The target is a DUF2283 domain-containing protein from an Actinomycetes bacterium, and the sequence used here may cover just one domain. Its binding site is built mostly from strands that mix aromatic, aliphatic and polar side chains, with contributions from a loop and a short helical stretch.

Target sequence: MTITIAGIEFDNVEYYRRGDVLSLWVGEPRKPAYDDASPEGHYLQFGEDGALIAITIVNARSIFEREGKIPITLPTHQVEATDLGAVLAAA

The binder is a nanobody, which starts as: QVQLQESGGGLVQAGGSLRLSCAASGRTDSIYSMGWFRKAPGKEREFVAAIYLSGGSTYYADSVKGRFAFSRDNAKNTVYLQMNSLKPEDTAVYYCVASEARFFFYRLDVLYDYWGQGTQVTVSS

The two are predicted to dock like this:
């Protein structure tokens, strides 16, 4: 499954229901060069070239069920991820 | 299910070394990662180290990077944490952990399904 957020194609999606954690990543799992937190508290992981390679969202279902969307602020722009509802519903 | 058994804890003087072991048993084919957390009195439980089993990538808390080294025995479902240059602040109960998540942010304790009983490490000055 591919999810596009802010022009970045995340070709991997995993929802860990027990912990309510949604992970999105690009390509094969790899060690990030560094990580950071978005203003919303989401975990962002970056490769050595500075590209965003993963987003990890704690309490993803809880946020979506309460707010109808998951706001995500990325280094170059702010987005709302409304299409993640289908992923969470399928889980 | 998966059961985790830690060993190798003990009392050591500052500057010394210990090697922790964690043996996994049961349905170990469902595990994608293993790691260590620690809990000291009066502190929150904190991430120490993890290994992603499918590629051997290792992850360390900044406080232990360069001093602790993770390894595994490919034949035994066992991981090891070599702890060198130990400091009194490393004193804690160390818990072996394992996760069924295929990808995860390794520092998140909620992603770990299985926890051992813990082994005490005490570093005296």
């Amino acid at each position: 499954m591919t999810i596009t957020i802010a022009g970045i194609e995340f070709d991997n999606v995993e929802y860990y229901r027990r912990g309510d954690v949604l992970s999105l990543w690009v390509g094969e799992p790899r060690k990030p060069a560094y990580d950071d937190a978005s203003p919303e508290g989401h975990y962002l992981q970056f490769g050595e070239d500075g590209a965003l390679i993963a987003i990890t969202i704690v309490n993803a279902r809880s946020i979506f069920e309460r707010e109808g969307k998951i706001p995500i602020t990325l280094p170059t722009h702010q987005v709302e991820a409304t299409d993640l509802g289908a992923v969470l519903a399928a889980a | 299910q998966v059961q985790l058994q830690e060993s190798g804890g003990g009392l050591v003087q500052a500057g010394g070394s210990l090697r922790l072991s964690c043996a996994a048993s049961g349905r170990t084919d469902s595990i994608y990662s293993m790691g260590w957390f620690r809990k000291a009195p009066g502190k929150e439980r904190e991430f120490v180290a993890a290994i992603y089993l499918s590629g051997g990538s290792t992850y360390y808390a900044d406080s232990v990077k360069g001093r602790f080294a993770f390894s595994r025995d490919n034949a035994k479902n066992t991981v090891y944490l070599q702890m060198n240059s130990l400091k009194p602040e490393d004193t804690a109960v160390y818990y072996c952990v394992a996760s069924e998540a295929r990808f995860f942010f390794y520092r998140l304790d909620v992603l770990y399904d299985y926890w051992g009983q813990g082994t005490q490490v005490t570093v005296s000055s």

All structures and binding outcomes described here come from computation, and none is measured. Residues are numbered sequentially along each chain, not by an antibody scheme.

At the start, the binder's CDR2 rests Tyr52 and Tyr59 on target loop residues Pro29 and Lys31. In CDR3, Ala101 and Leu111 lie against target Tyr16, and Phe105 and Leu108 against target Tyr43. Binder Arg102, Arg107 and Asp113 form salt bridges with target Glu14, Asp35 and Arg18, respectively. Each variant edits the best binder so far, the incumbent, and replaces it only by ranking higher.

Phe103Arg, in CDR3, ranks lower than the starting design. The phenylalanine only grazes target Ser23 and Trp25, yet with arginine the binder cannot be placed reliably. A charged group may be a poor match for this partly aromatic surface.

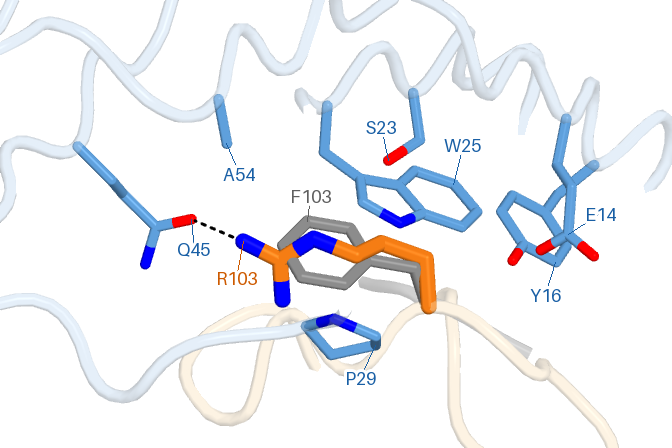
Phe103Arg near target Ser23 and Trp25, with the old side chain gray, the new one orange and target residues blue. Throughout, dashed lines are the polar contacts of just the one model drawn; the discussion ignores those that don't recur across predictions.

For Tyr52Arg + Tyr106Phe + Arg107Trp, the predicted effect is negative. The binding geometry becomes uncertain. Tryptophan cannot reproduce the salt bridge from binder Arg107 to target Asp35, a plausible cost, though the other edits may contribute.

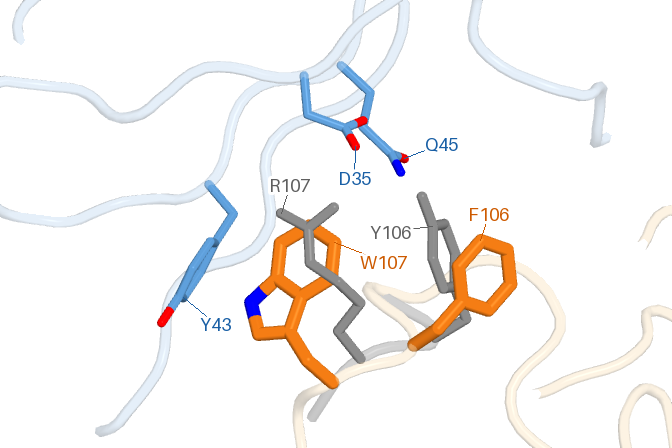
Arg107Trp and Tyr106Phe beside target Asp35, Tyr43 and Gln45.

Tyr59Ile + Phe105Met ranks higher and becomes the incumbent. In CDR2, isoleucine keeps the contact with target Lys31 and adds Pro32. In CDR3, methionine stays on target Tyr43 and Thr56 but releases Gln45, which now hydrogen-bonds with binder Phe104 through a backbone atom. Binder Phe103 also gains packing on target Tyr16 and Ser23. A flexible methionine may let the loop settle, but neither edit can be credited alone.

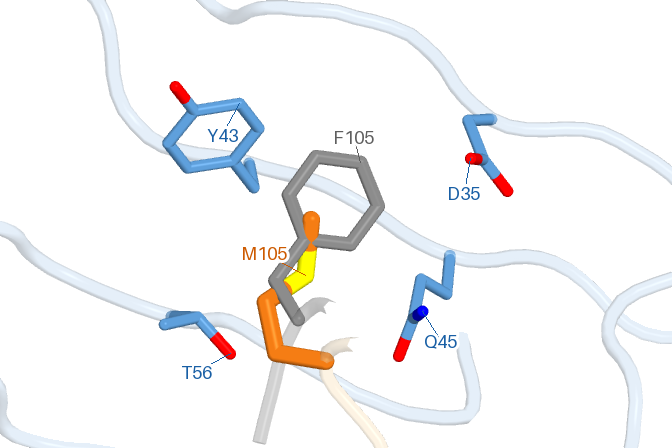
Phe105Met among target Tyr43, Gln45 and Thr56.

Tyr106Ala + Arg107His has a negative predicted effect. In the incumbent, both CDR3 residues engage target Asp35, tyrosine by a hydrogen bond and arginine by a salt bridge, and the tyrosine also leans on target Pro32. Alanine makes no lasting contact, while histidine lies against target Tyr43. Leaving the carboxylate without these partners is a likely penalty.

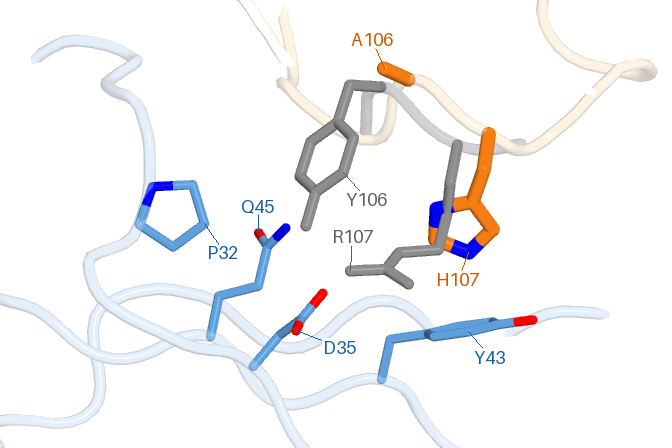
Arg107His and Tyr106Ala with target Pro32, Asp35 and Tyr43.

Phe103Lys + Arg107Lys + Leu108Val ranks far lower. No dependable arrangement of the complex emerges. The edits put a charge where binder Phe103 covers target Tyr16, Val21 and Trp25, alter the partner of target Asp35, and shorten a leucine that reaches target Tyr43 and Val58. Any of these could matter.

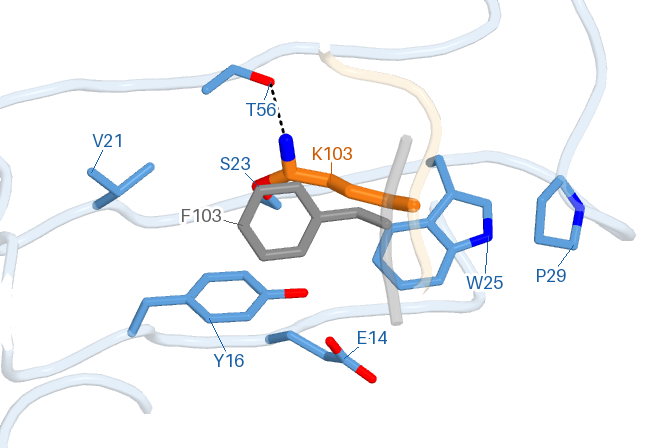
Phe103Lys near target Tyr16, Val21 and Trp25.

With Tyr52Leu + Asp113Gln, the design ranks lower. Neither new side chain holds a steady contact. CDR2 loses packing on target Pro29 and Pro32, while CDR3 gives up the aspartate's hydrogen bond to target Tyr16 and its salt bridge to Arg18, which a neutral amide cannot form.

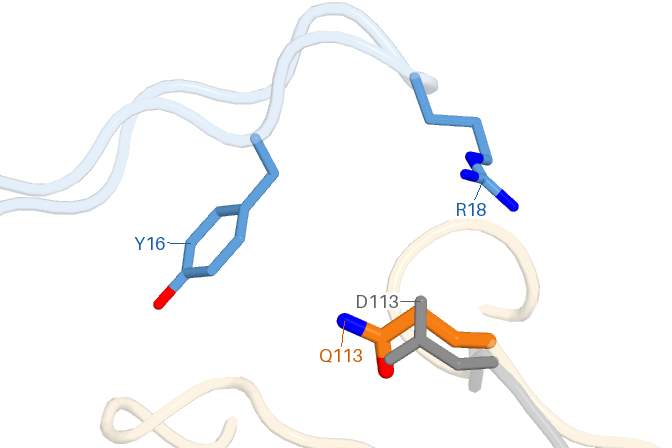
Asp113Gln beside target Tyr16 and Arg18.

The predicted effect of Arg102Tyr + Phe103Ile + Phe104Leu is negative. The variant's placement is unresolved, so only the old contacts offer clues. Tyrosine lacks the charge that pairs binder Arg102 with target Glu14, and isoleucine may not reproduce the broad packing of binder Phe103 across the strands.

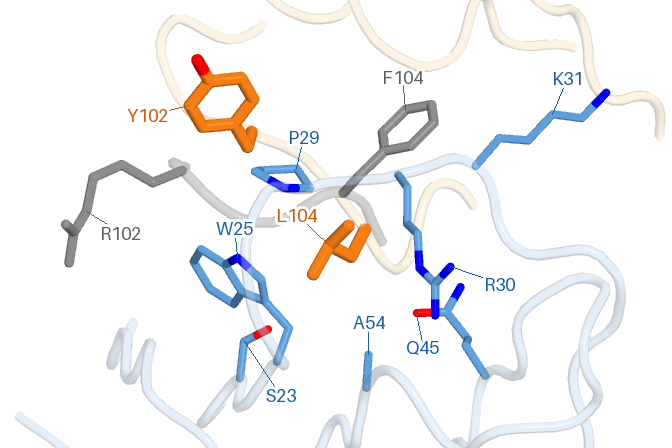
Phe104Leu and Arg102Tyr with target Trp25, Pro29 and Gln45.

Arg107Gln + Leu108Val ranks lower. Glutamine rests on target Tyr43 instead of pairing with Asp35, and valine retains target Tyr43 but no longer reaches Val58. The loss of charge, of hydrophobic reach or of both probably accounts for the drop.

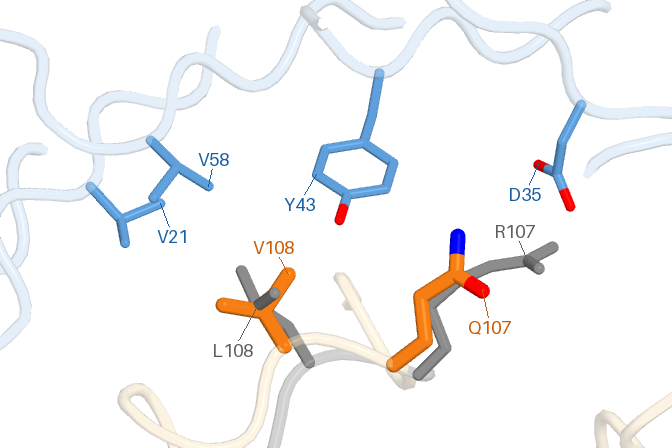
Leu108Val and Arg107Gln near target Asp35, Tyr43 and Val58.

Arg102Lys + Met105Asn has a negative predicted effect. Lysine keeps the charge and the contact with target Trp25, but the salt bridge to Glu14 disappears and the backbone hydrogen bond moves to target Tyr16. The shorter, polar asparagine touches target Thr56 but leaves Tyr43. Binder Phe104 gains packing, apparently too little to compensate, as binder Phe103 loses some and Tyr106 drops its bond to target Asp35.

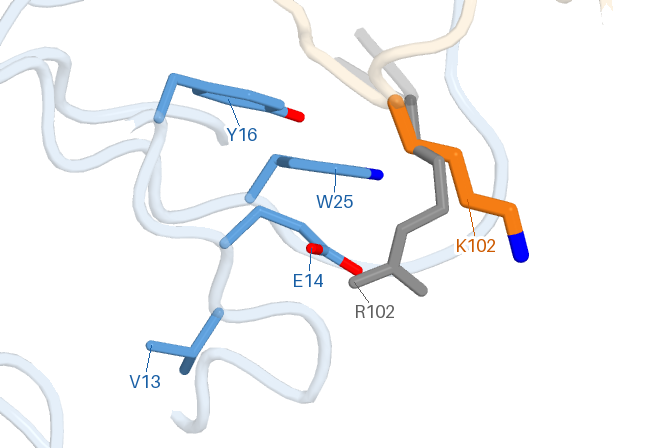
Arg102Lys with target Glu14, Tyr16 and Trp25.

Tyr52Arg + Ala101Arg + Phe104Leu ranks higher, and all three edits carry forward. Binder Arg52 preserves the packing on target Pro29, and Arg101 lies against target Tyr16, a reminder that arginine offers a long packing surface as well as a charge. Leu104 only brushes target Gln45, without the earlier backbone bond, while binder Phe103 shifts from target Tyr16 and Ser23 toward Gln45 and Ala54. Two of these edits also occur in lower-ranking variants, so a combination says little about each member.

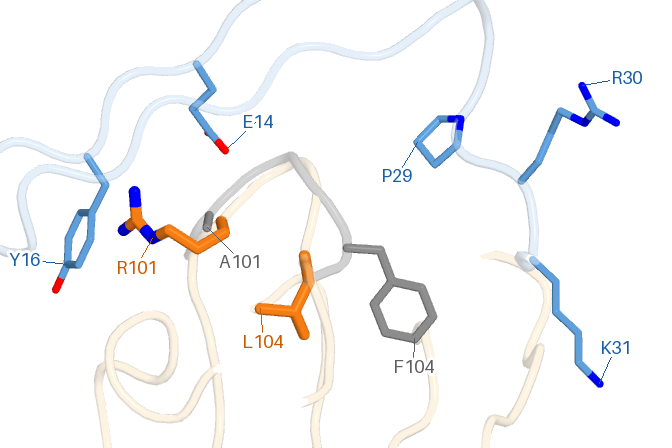
Phe104Leu and Ala101Arg with target Glu14, Tyr16 and Pro29.

For Arg101Val + Met105Gln, the predicted effect is strongly negative. Valine still meets target Tyr16, and glutamine keeps target Tyr43 and Thr56, losing only Gln45. Such modest contact changes do not explain so large a fall, although a polar amide may suit this spot less than methionine does.

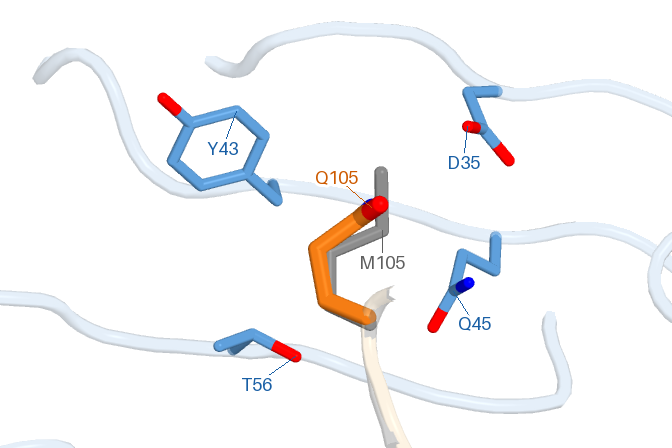
Met105Gln among target Tyr43, Gln45 and Thr56.

Tyr106Ser ranks far lower. The incumbent's tyrosine hydrogen-bonds to target Asp35, whereas the serine variant has no well-defined binding mode. Both residues carry a hydroxyl, which suggests that the ring's reach or bulk is what counts.

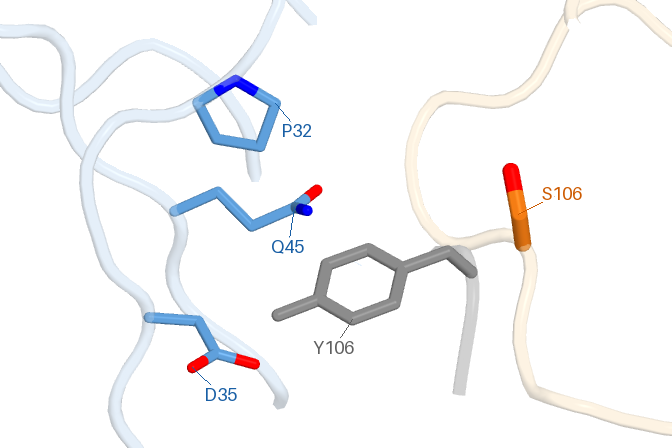
Tyr106Ser near target Pro32, Asp35 and Gln45.

Arg102Leu + Leu111Ile has a large negative predicted effect. The new contacts cannot be assigned with confidence. In the incumbent, binder Arg102 lies on target Trp25 and shares a backbone hydrogen bond with Glu14, while binder Leu111 meets target Val21. Changing the length or branching of these side chains may disturb either fit.

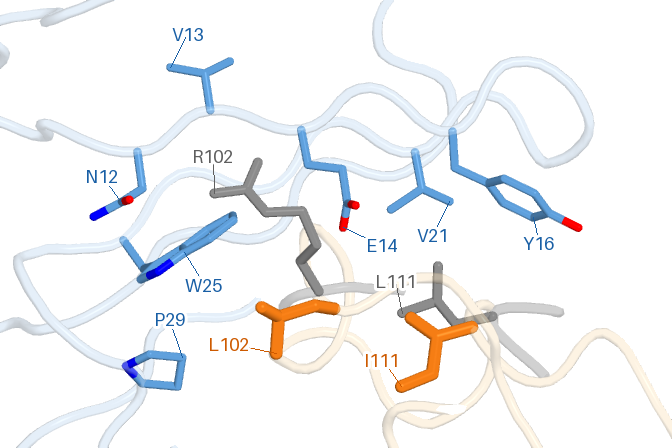
Arg102Leu and Leu111Ile, overlaid on the incumbent's pose, with target Glu14, Val21 and Trp25.

With Arg101Lys + Leu104Ile, the design ranks far lower. Conservative as the edits look, they leave the binder's position in doubt. Lysine lacks the flat guanidinium group that may suit target Tyr16, and isoleucine branches closer to the backbone, possibly constraining CDR3 near target Gln45.

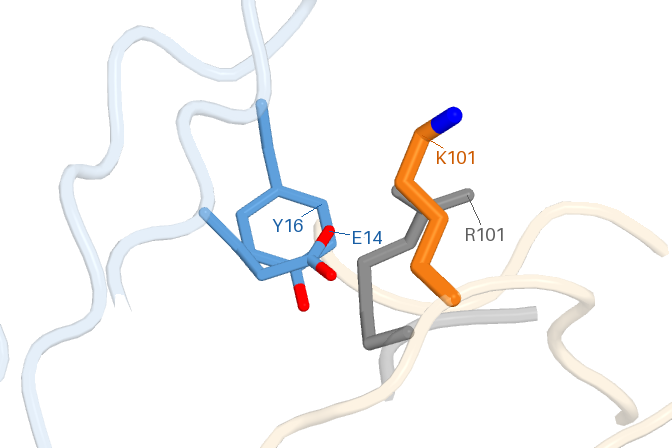
Arg101Lys beside target Glu14 and Tyr16.

The predicted effect of Arg102Lys + Phe103Arg is strongly negative. Both residues still touch target Trp25, and the new arginine hydrogen-bonds to target Gln45 and the backbone of Arg30. However, the backbone bond to target Glu14 goes, as does the ring's packing on Pro29 and Ala54, and binder Ile59 leaves target Lys31 and Pro32. The new polar bonds seem a poor exchange.

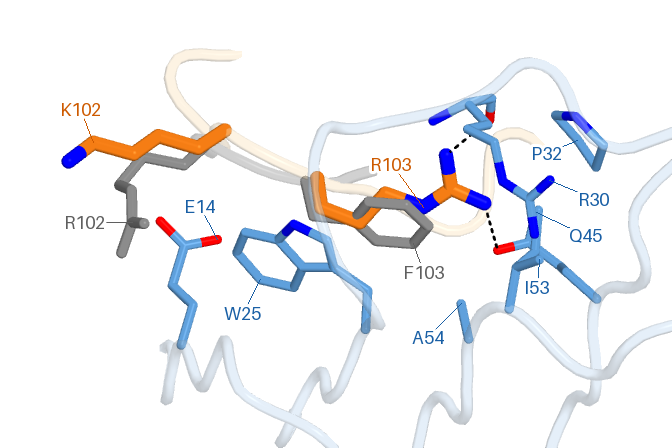
Phe103Arg and Arg102Lys with target Glu14, Trp25, Arg30 and Gln45.

Arg52Ala ranks far lower. Arginine at this CDR2 position rests on target Pro29, and with alanine no trustworthy pose is found. A methyl group is probably too short to maintain that support.

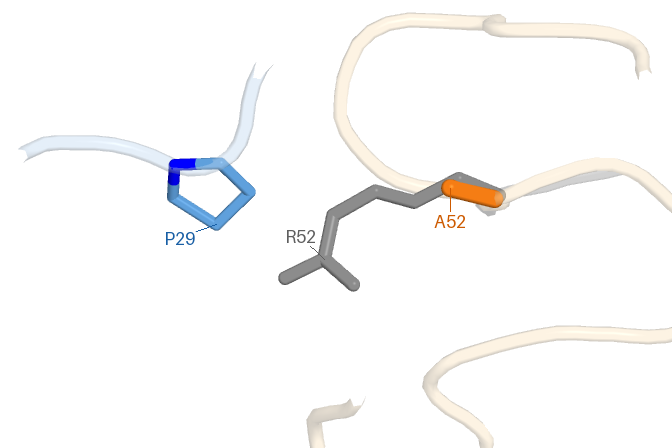
Arg52Ala next to target Pro29.

Phe103Gly has a positive predicted effect and gives the new incumbent. Removing the ring surrenders its packing on target Trp25, Pro29, Gln45 and Ala54, and glycine itself makes only glancing contact. Its neighbour Leu104, however, now lies against target Trp25, Pro29, Ile53 and Ala54 and restores the backbone hydrogen bond to Gln45. Glycine plausibly supplies the room or flexibility for this exchange, outweighing lost contacts between binder Ile59 and target Pro32 and between binder Leu108 and target Val58.

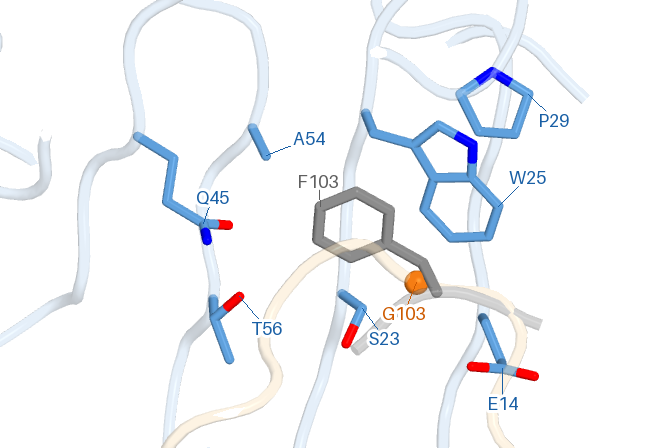
Phe103Gly with target Trp25, Pro29, Gln45 and Ala54.

Arg52Leu + Leu104Trp ranks far lower. The modelled complex is too uncertain to interpret. Tryptophan may be too bulky for the patch that binder Leu104 occupies, and leucine at position 52 fails to hold target Pro29 in an earlier variant, so both edits are suspect.

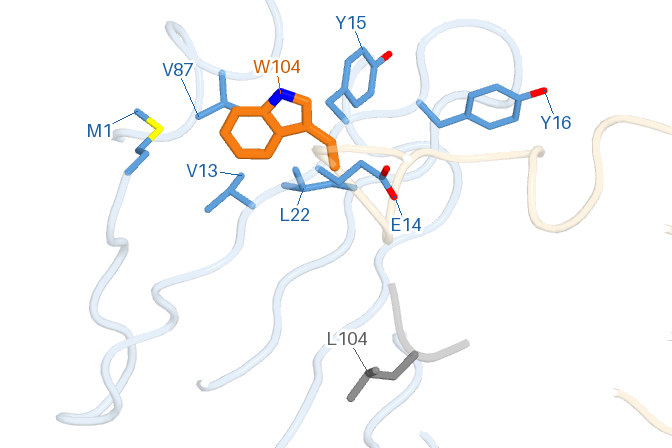
Leu104Trp, overlaid on the incumbent's pose, with target Glu14, Tyr15, Tyr16 and Leu22.

Leu104Phe, a return to the starting residue, ranks lower. The backbone bond to target Gln45 survives, but the packing on Trp25, Pro29, Ile53 and Ala54 is lost. Although binder Leu108 regains target Val58, leucine appears to fit better than a rigid ring when glycine precedes it.

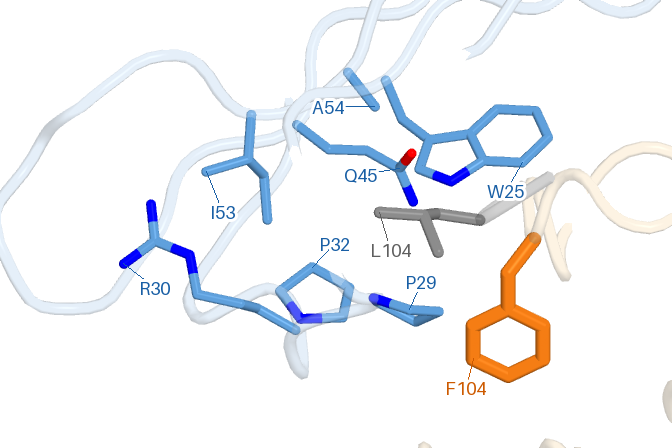
Leu104Phe near target Trp25, Pro29, Ile53 and Ala54.

The best design overall carries Tyr52Arg + Tyr59Ile + Ala101Arg + Phe103Gly + Phe104Leu + Phe105Met. It ranks far higher than the start, and its interface is predicted with confidence.

Final sequence: QVQLQESGGGLVQAGGSLRLSCAASGRTDSIYSMGWFRKAPGKEREFVAAIRLSGGSTIYADSVKGRFAFSRDNAKNTVYLQMNSLKPEDTAVYYCVASERRGLMYRLDVLYDYWGQGTQVTVSS

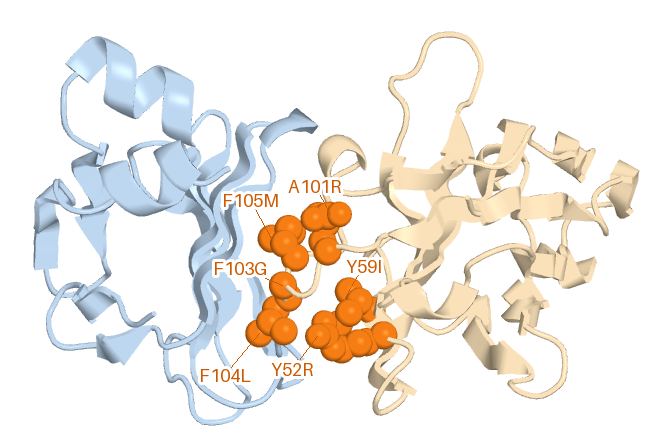
The final complex, with the target pale blue, the binder pale orange and side chains that differ from the start as orange spheres.

Against this target, the predictions favor a CDR3 that lays aliphatic side chains across the strands: Leu104 on the patch around target Trp25 and Ala54, Met105 and Leu108 on target Tyr43, and Leu111 on target Val21. Glycine at binder position 103 appears to let Leu104 settle. Around this core they favor binder Arg101 and Arg102, which pair with target Glu14 while covering Tyr16 and Trp25, along with Arg107 opposite target Asp35, Tyr106 against target Pro32 and Asp113 bonded to target Tyr16. CDR2 holds the target loop, with the long Arg52 on target Pro29, Ser57 and Ile59 on target Lys31, and a backbone hydrogen bond from Thr58 to that lysine.

The clearest things to avoid, each tested alone, are alanine at binder position 52, arginine at 103, serine at 106 and phenylalanine at 104 next to Gly103. Combined edits also argue, less directly, against polar amides at 105, valine at 108 and replacement of Asp113 or the CDR3 arginines, even when lysine preserves an arginine's charge.